The target is the ribonuclease VapC from the Terrabacteria group.

Target sequence: MQFVLDCSVAISWCLVDENNDYADGILAMMPDSEAFVPLIWSLEIANVLLVAERRNRITTEQSSEAIALLQSLLIQVDMATDAFALGAILELGRREALASYDAAYLELAMRLGLPLATTDTRLAEAATRCGVALVTVNGENA

Starting minibinder sequence: HRERRIIYYYYVVKRELDRNPEAFTEEDREELEIVKGYVERRLRLLDRGLPEEDREEYRELEREAKRHLRRLRRFYPEQ

Structure prediction before any mutation:
């Protein structure tokens, strides 16, 4: 299956003190899936890991293991995100009242014609308004 | 990518060990340690490239690691 992967889902995988049935369901799909992410994705993950380490939620060894898990998945970085940042992404953020980072995921899903996997309610609602399908897990709303 | 699946399942089970360590028996931990040895070896070989003869030995180690991982499948994420 092909879809755009919001960082909110991957963050749930990385933080051992978080439990999210939807995110765990997406993780189970990953061996048979190809996920697409905007260029900012790796920096968002790195920032979350740094903050979690500084707050003693995870160790540096746990961060390394989370990174190794992510690297075992078929996640394709969209190299075109930067070209759309000040145009289509900015305009979508204005229209849907999204931060630019969230708008980047939605713009990518629209441009590639792919569904979106997210645990962020505001992003999910914006996706629905834009005609972007949400990835579902066992009948759960994606 | 066959090796990605073994690496994926190793880290998924390791993640579950961190989240719920009391669910793992001593035998489960021993099985996971064997798989860890394969994953670490595989990652080192990928960084340096593989000679043809090492690739054949690697396939044997991969089959062994799969057997041990299957004994841990109750810890795999459910869809």
């Amino acid at each position: 299956m092909q879809f755009v992967l919001d960082c909110s889902v991957a963050i749930s995988w990385c933080l051992v003190d978080e439990n999210n049935d939807y995110a765990d369901g997406i993780l189970a799909m990953m061996p048979d899936s190809e996920a697409f992410v905007p260029l900012i994705w790796s920096l968002e993950i790195a920032n979350v890991l740094l903050v979690a380490e500084r707050r003693n939620r995870i160790t540096t060894e746990q961060s390394s293991e989370a990174i190794a898990l992510l690297q075992s998945l078929l996640i394709q970085v969209d190299m075109a995100t930067d070209a759309f940042a000040l145009g289509a992404i900015l305009e979508l953020g204005r229209r849907e009242a999204l931060a630019s980072y969230d708008a980047a995921y939605l713009e990518l899903a629209m441009r590639l014609g792919l569904p979106l996997a997210t645990t962020d309610t505001r992003l999910a609602e914006a996706a629905t308004r834009c005609g972007v399908a949400l990835v579902t897990v066992n009948g759960e709303n994606a | 990518h066959r090796e990605r699946r073994i690496i994926y399942y190793y880290y998924v089970v390791k993640r579950e060990l961190d989240r719920n360590p009391e669910a793992f028996t001593e035998e489960d931990r021993e099985e996971l340690e064997i798989v860890k040895g394969y994953v670490e070896r595989r990652l080192r070989l990928l960084d340096r490239g593989l000679p043809e003869e090492d690739r054949e030995e690697y396939r044997e180690l991969e089959r062994e690691a799969k057997r041990h991982l299957r004994r841990l499948r109750r810890f795999y994420p459910e869809q």

All structures and outcomes here reflect how a prediction model sees the interface, and none comes from an experiment.

The first step makes the mutation D18Y in helix 1 of the starting binder, the initial baseline. Asp18 rests against the target's Val16 and lies close to its Glu65, another negative charge. Predicted binding is weaker, and the mutation is dropped. Tyr18 keeps the Val16 contact, reaches the target's Gln62 and Glu65, and hydrogen bonds to the latter. Trading a charge repulsion for a hydrogen bond looks favorable, so the contacts do not explain the loss.

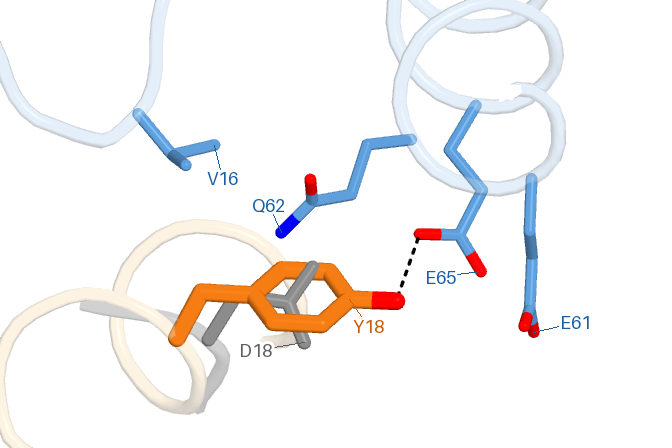
D18Y beside target Val16, Glu61, Gln62 and Glu65, with the old side chain in gray, the new one in orange and target residues in blue. Here and below, any dashes link polar atoms that lie close in one sampled model; the text goes by what most predictions agree on, which may be fewer bonds.

Next, R5E reverses a charge in helix 1. Arg5 lies against the target's Pro31, hydrogen bonds to its backbone and forms a salt bridge with neighboring Asp32. Predicted affinity is about the same, so the baseline stands. Glu5 has no lasting contact with the target, which suggests that the arginine's interactions add little. Exposed salt bridges often contribute modestly because water competes for both partners.

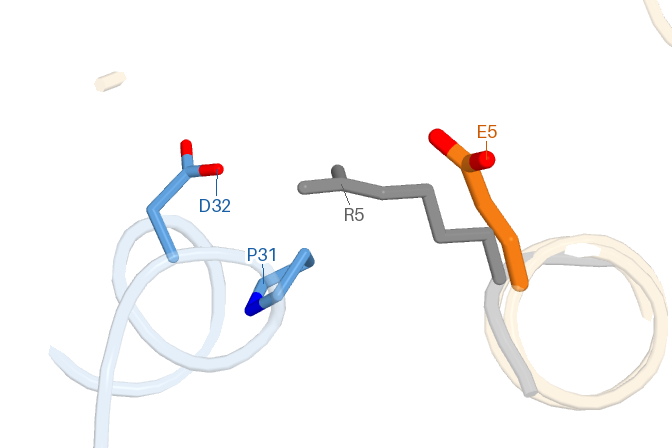
R5E with target Pro31 and Asp32.

R15W replaces a helix 1 arginine that touches the target's Trp13, hydrogen bonds to that residue's backbone and pairs with the target's Asp24. The mutation is expected to reduce affinity greatly and is discarded. The variant cannot be placed reliably on the target, so its contacts are unknown. A rigid, neutral indole probably cannot stand in for a flexible cation that reaches both a backbone carbonyl and a carboxylate.

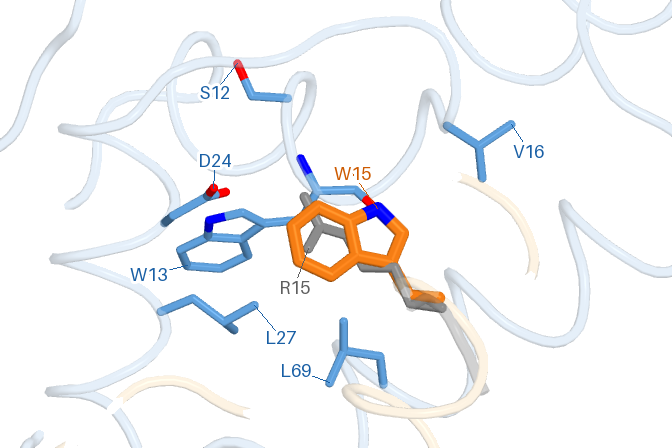
R15W among target Ser12, Trp13, Val16, Asp24, Leu27 and Leu69.

Near the start of helix 1, R4L removes an arginine that hydrogen bonds to the backbone of the target's Leu73. Modelled binding hardly moves, and Arg4 stays. Leu4 settles against the target's Ser72, while the binder's His1 picks up a contact with target Leu74. The new packing may offset the lost bond, or that bond may matter little.

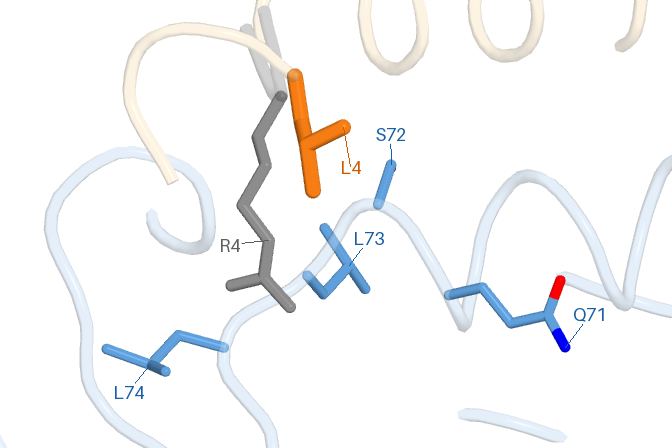
R4L alongside target Gln71, Ser72, Leu73 and Leu74.

The next step, R19Y, is toward the other end of helix 1. Arg19 touches the target's Val16, hydrogen bonds to its Asn19 and forms a salt bridge with its Asp24. No clear change in affinity is predicted, and the baseline holds. Tyr19 only grazes Val16 and Asn19. Arg19 thus seems dispensable, perhaps because the binder's Arg15 can still pair with the same aspartate.

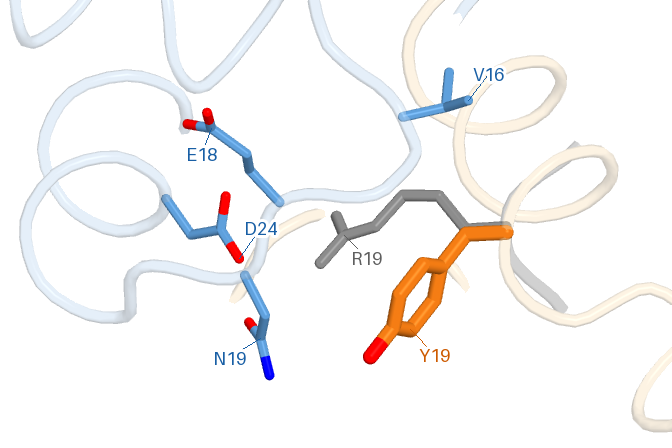
R19Y with target Val16, Glu18, Asn19 and Asp24.

Y8I puts a branched aliphatic side chain into helix 1. Tyr8 nestles among the target's Leu27, Pro31, Leu69 and Leu73, and hydrogen bonds to the Leu27 backbone. Predicted binding is much weaker, so the tyrosine is retained. Ile8 touches target Met30, Pro31 and Leu73 but loses Leu27 and Leu69, and the binder's Arg15 gains a hydrogen bond to the backbone of target Glu18. Hydrophobicity alone appears insufficient, as isoleucine probably lacks the reach and flat shape to span this patch.

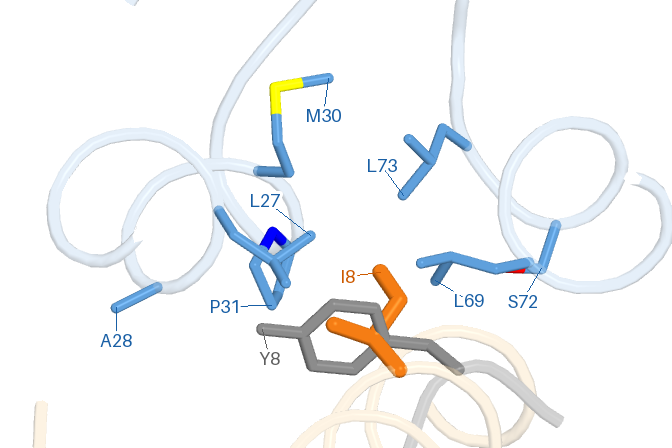
Y8I amid target residues including Leu27, Met30, Pro31, Leu69 and Leu73.

R15E places an acid at the helix 1 position where arginine engages the target's Trp13 and Asp24. A large drop in affinity is predicted, and the mutation is set aside. No dependable bound arrangement emerges. Glutamate could repel Asp24, but neutral tryptophan also fares badly here, so the likelier common cause is the loss of arginine's charge, reach and hydrogen bonding.

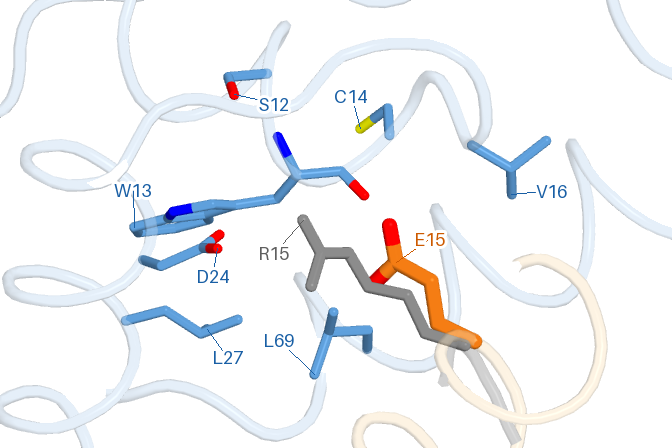
R15E laid onto the earlier design's pose, near target residues including Trp13, Val16, Asp24 and Leu27.

In the binder's C-terminal loop, P77W substitutes a bulky aromatic residue for a proline that sits against the target's Ala28. Expected affinity is essentially unchanged, and Pro77 remains. Trp77 finds no stable partner on the target, so its extra surface apparently goes unused.

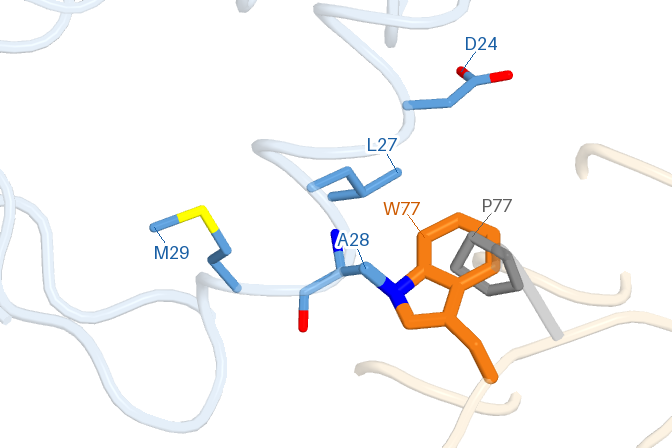
P77W with target Asp24, Leu27, Ala28 and Met29, the old binder laid onto the new pose.

Back in helix 1, Y8S puts a small polar residue in place of the ring that contacts the target's Leu27, Pro31, Leu69 and Leu73. This is expected to reduce affinity sharply and is not kept. Ser8 merely brushes target Pro31, Leu69, Ser72 and Leu73. The binder's Tyr9 now meets Pro31, and its Pro77 shifts from target Ala28 to Asp24. As with isoleucine, the likely cost is a poorly covered hydrophobic patch.

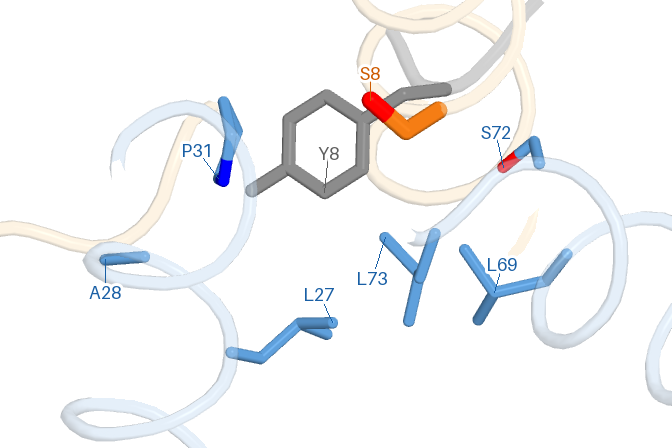
Y8S with target Leu27, Ala28, Pro31, Leu69, Ser72 and Leu73.

R70S changes a helix 3 arginine that has no persistent contact with the target. Predicted binding is stronger, and this variant becomes the baseline. Ser70 does not engage the target either, so the contacts offer no explanation. An indirect effect on the binder's fold or charge distribution is possible.

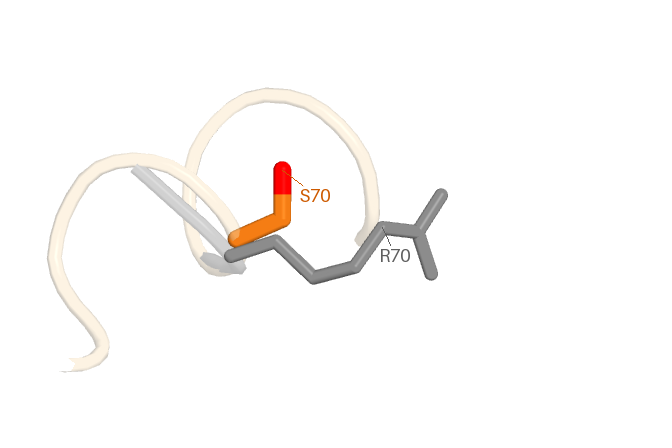
R70S, with no target residue near enough to draw.

On the baseline carrying R70S, the next mutation is R4H. Arg4 of helix 1 now only skims the target's Ser72 and Leu73. Computed binding is about level, so the mutation is left behind. His4 lightly touches Ser72, and the binder's Gln79 gains a contact with target Met29. Together with R4L, this suggests that position 4 is a tolerant site at the edge of the interface.

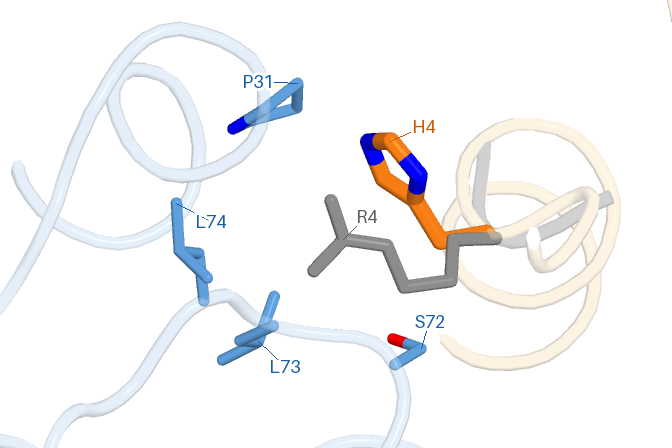
R4H near target Pro31, Ser72, Leu73 and Leu74.

L43E introduces a negative charge in helix 2, where Leu43 makes no sustained contact with the target. The mutation is expected to enhance affinity and joins R70S in the baseline. Glu43 also stays out of the interface, but the binder's Arg4 now rests on target Ser72 and its Pro77 on target Leu27. A small adjustment in how the helices sit together might bring these residues closer, though the contacts do not establish that.

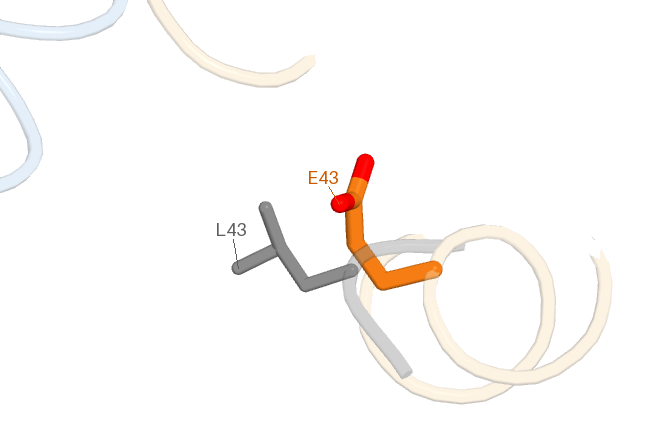
L43E, with the old binder laid onto the new pose and no target residue close enough to draw.

D18Y is now made on the baseline containing L43E and R70S. Asp18 in helix 1 still touches the target's Val16 and sits near its like-charged Glu65. This time predicted affinity is about unchanged, and Asp18 stays. Tyr18 again contacts target Val16, Gln62 and Glu65, with a hydrogen bond to Glu65, while the binder's Arg4 gains a bond to the backbone of target Leu73. The same local contacts accompanied a loss earlier, so the effect may depend on the rest of the binder.

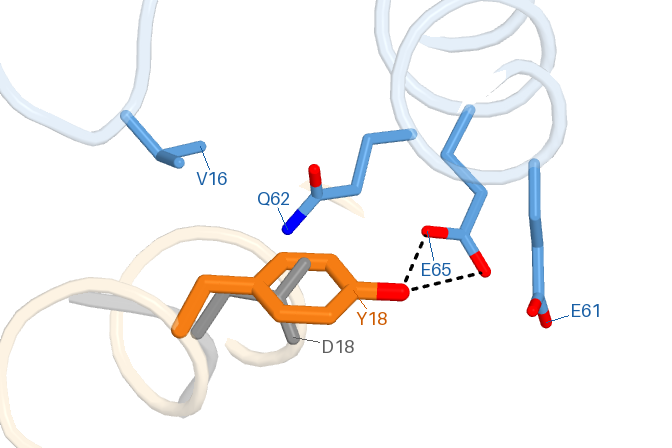
D18Y with target Val16, Glu61, Gln62 and Glu65.

Q79A trims the binder's C-terminal residue. Gln79 lies against the target's Met29 and makes a backbone hydrogen bond to its Asn138. The prediction shows no real difference in binding, leaving the baseline as it is. Ala79 holds neither interaction, which suggests that these contacts at a probably mobile chain end contribute little.

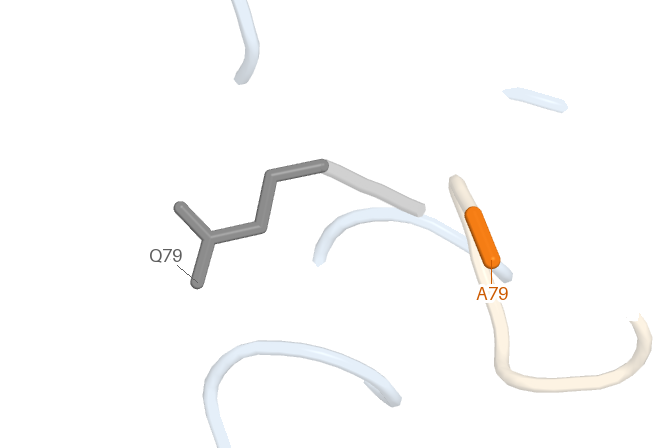
Q79A, with the old binder laid onto the new pose and no target residue within drawing range.

Y8F removes the hydroxyl from Tyr8 in helix 1. That group hydrogen bonds to the backbone of the target's Leu27, while the ring lies among its Leu27, Pro31, Leu69 and Leu73. Predicted binding holds steady, and the baseline keeps tyrosine. Phe8 loses the hydrogen bond but preserves the ring's contacts. Elsewhere, the binder's Asp18 gains a hydrogen bond to target Gln62, and its Val12 loses touch with target Leu69. Set beside the isoleucine and serine variants, this points to the aromatic ring as the important feature.

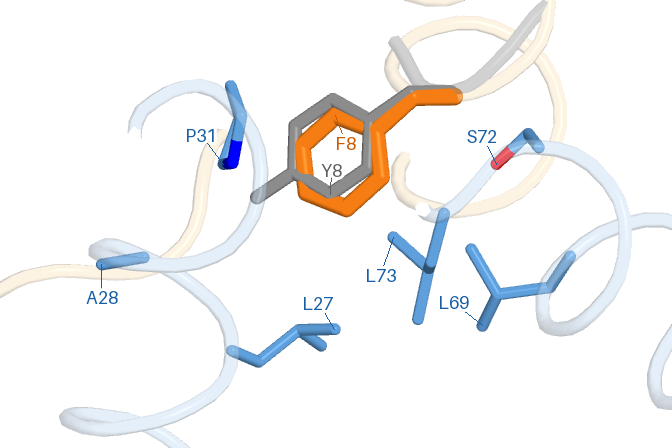
Y8F among target Leu27, Ala28, Pro31, Leu69, Ser72 and Leu73.

In helix 2, R42M replaces an arginine that has no regular partner on the target. Binding is predicted to be stronger, so R42M is carried forward with L43E and R70S. Met42 has no such partner either. The binder's His1 now lies against target Leu73 and hydrogen bonds to its backbone, while binder Val12 and Pro77 lose their contacts with target Leu69 and Leu27, respectively. These mixed changes do not clearly explain the gain, which is presumably indirect.

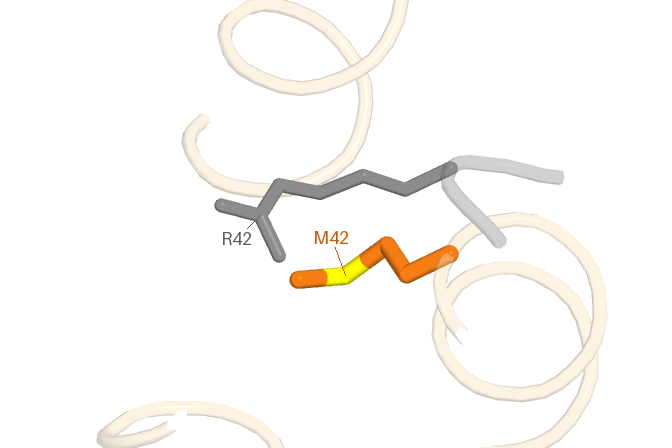
R42M, with no target residue close enough to show.

Y11G strips the side chain from a helix 1 tyrosine that lies across the target's Glu65, Ala68 and Leu69. Predicted affinity falls steeply, and the mutation is rejected. Gly11 retains only a faint contact with Leu69, although the binder's Tyr10 gains a hydrogen bond to target Glu65. Lost packing is a likely cause, but glycine also tends to destabilize helices, and this step cannot separate the two effects.

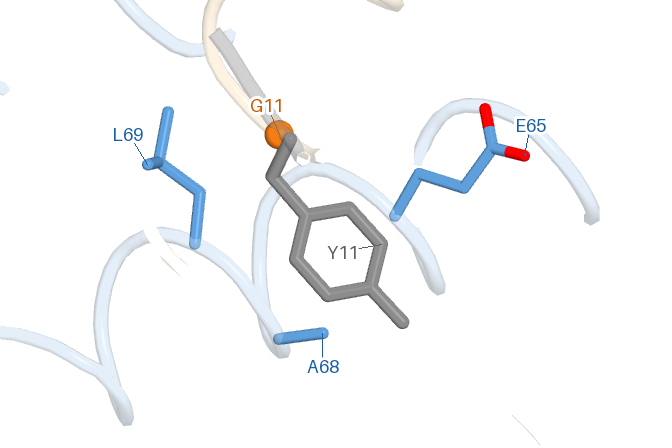
Y11G opposite target Glu65, Ala68 and Leu69.

P77L exchanges the binder's loop proline, which rests on the target's Ala28, for leucine. This is expected to reduce affinity, so proline is retained. Leu77 makes no consistent target contact, and the binder's Arg15 loses its packing against target Leu27. Tryptophan also gave up Ala28 without a penalty, so that loss alone is an unlikely explanation. The change at Arg15 may matter, but the two mutations were made on different baselines and the cause remains uncertain.

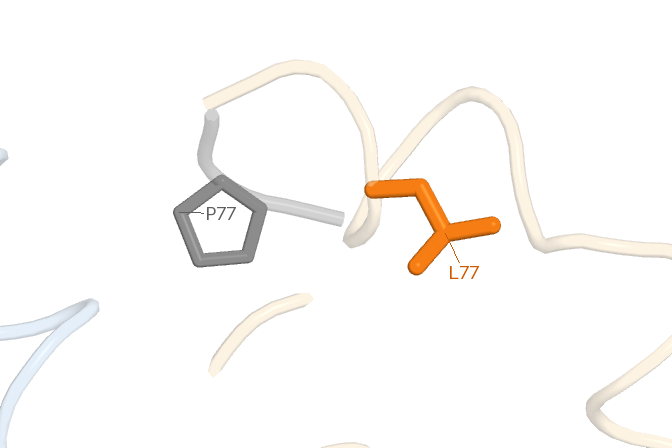
P77L, with the old binder laid onto the new pose and no target residue near enough to show.

The best design overall combines R42M, L43E and R70S. Its predicted binding is much stronger than that of the starting binder, and its interface is modelled with confidence.

Final sequence: HRERRIIYYYYVVKRELDRNPEAFTEEDREELEIVKGYVERMERLLDRGLPEEDREEYRELEREAKRHLSRLRRFYPEQ

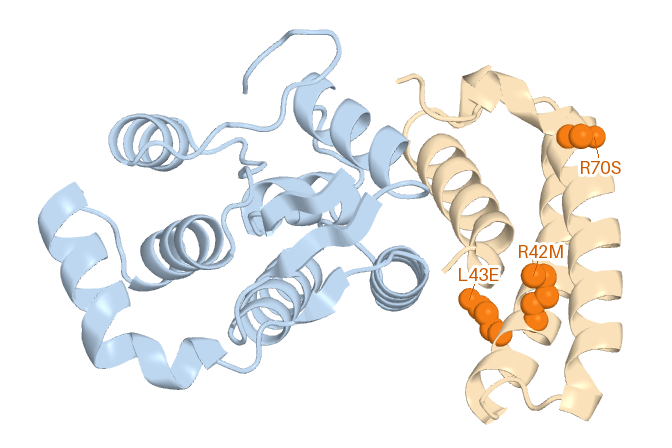
The whole final complex, with the target in pale blue, the binder in pale orange and the side chains changed by R42M, L43E and R70S as orange spheres.

For this target, the predictions favor a binder helix anchored by positions 8, 11 and 15. Position 8 calls for an aromatic ring, tyrosine or phenylalanine, to cover the target's Leu27, Pro31, Leu69 and Leu73. Position 11 favors tyrosine across the target's Glu65, Ala68 and Leu69, although glycine is the only alternative tried. Position 15 favors arginine, which can bond to the backbone of target Trp13 while pairing with target Asp24. Around these anchors, binder Ile7 and Val12 touch target Ser72 and Leu27, and binder Lys14 forms a salt bridge with target Glu65, but their importance is untested.

Binder positions 4, 5, 19 and 79 tolerate the individual substitutions tried, even when hydrogen bonds or salt bridges disappear. The gains in predicted affinity come from Met42, Glu43 and Ser70 in the supporting helices, so positions outside the interface deserve attention even though their mechanism here is unclear. The predictions argue against isoleucine or serine at position 8, glycine at 11, and tryptophan or glutamate at 15. They also give no reward for added bulk at 18 or 77, where the larger side chains tried leave modelled binding unchanged or weaker.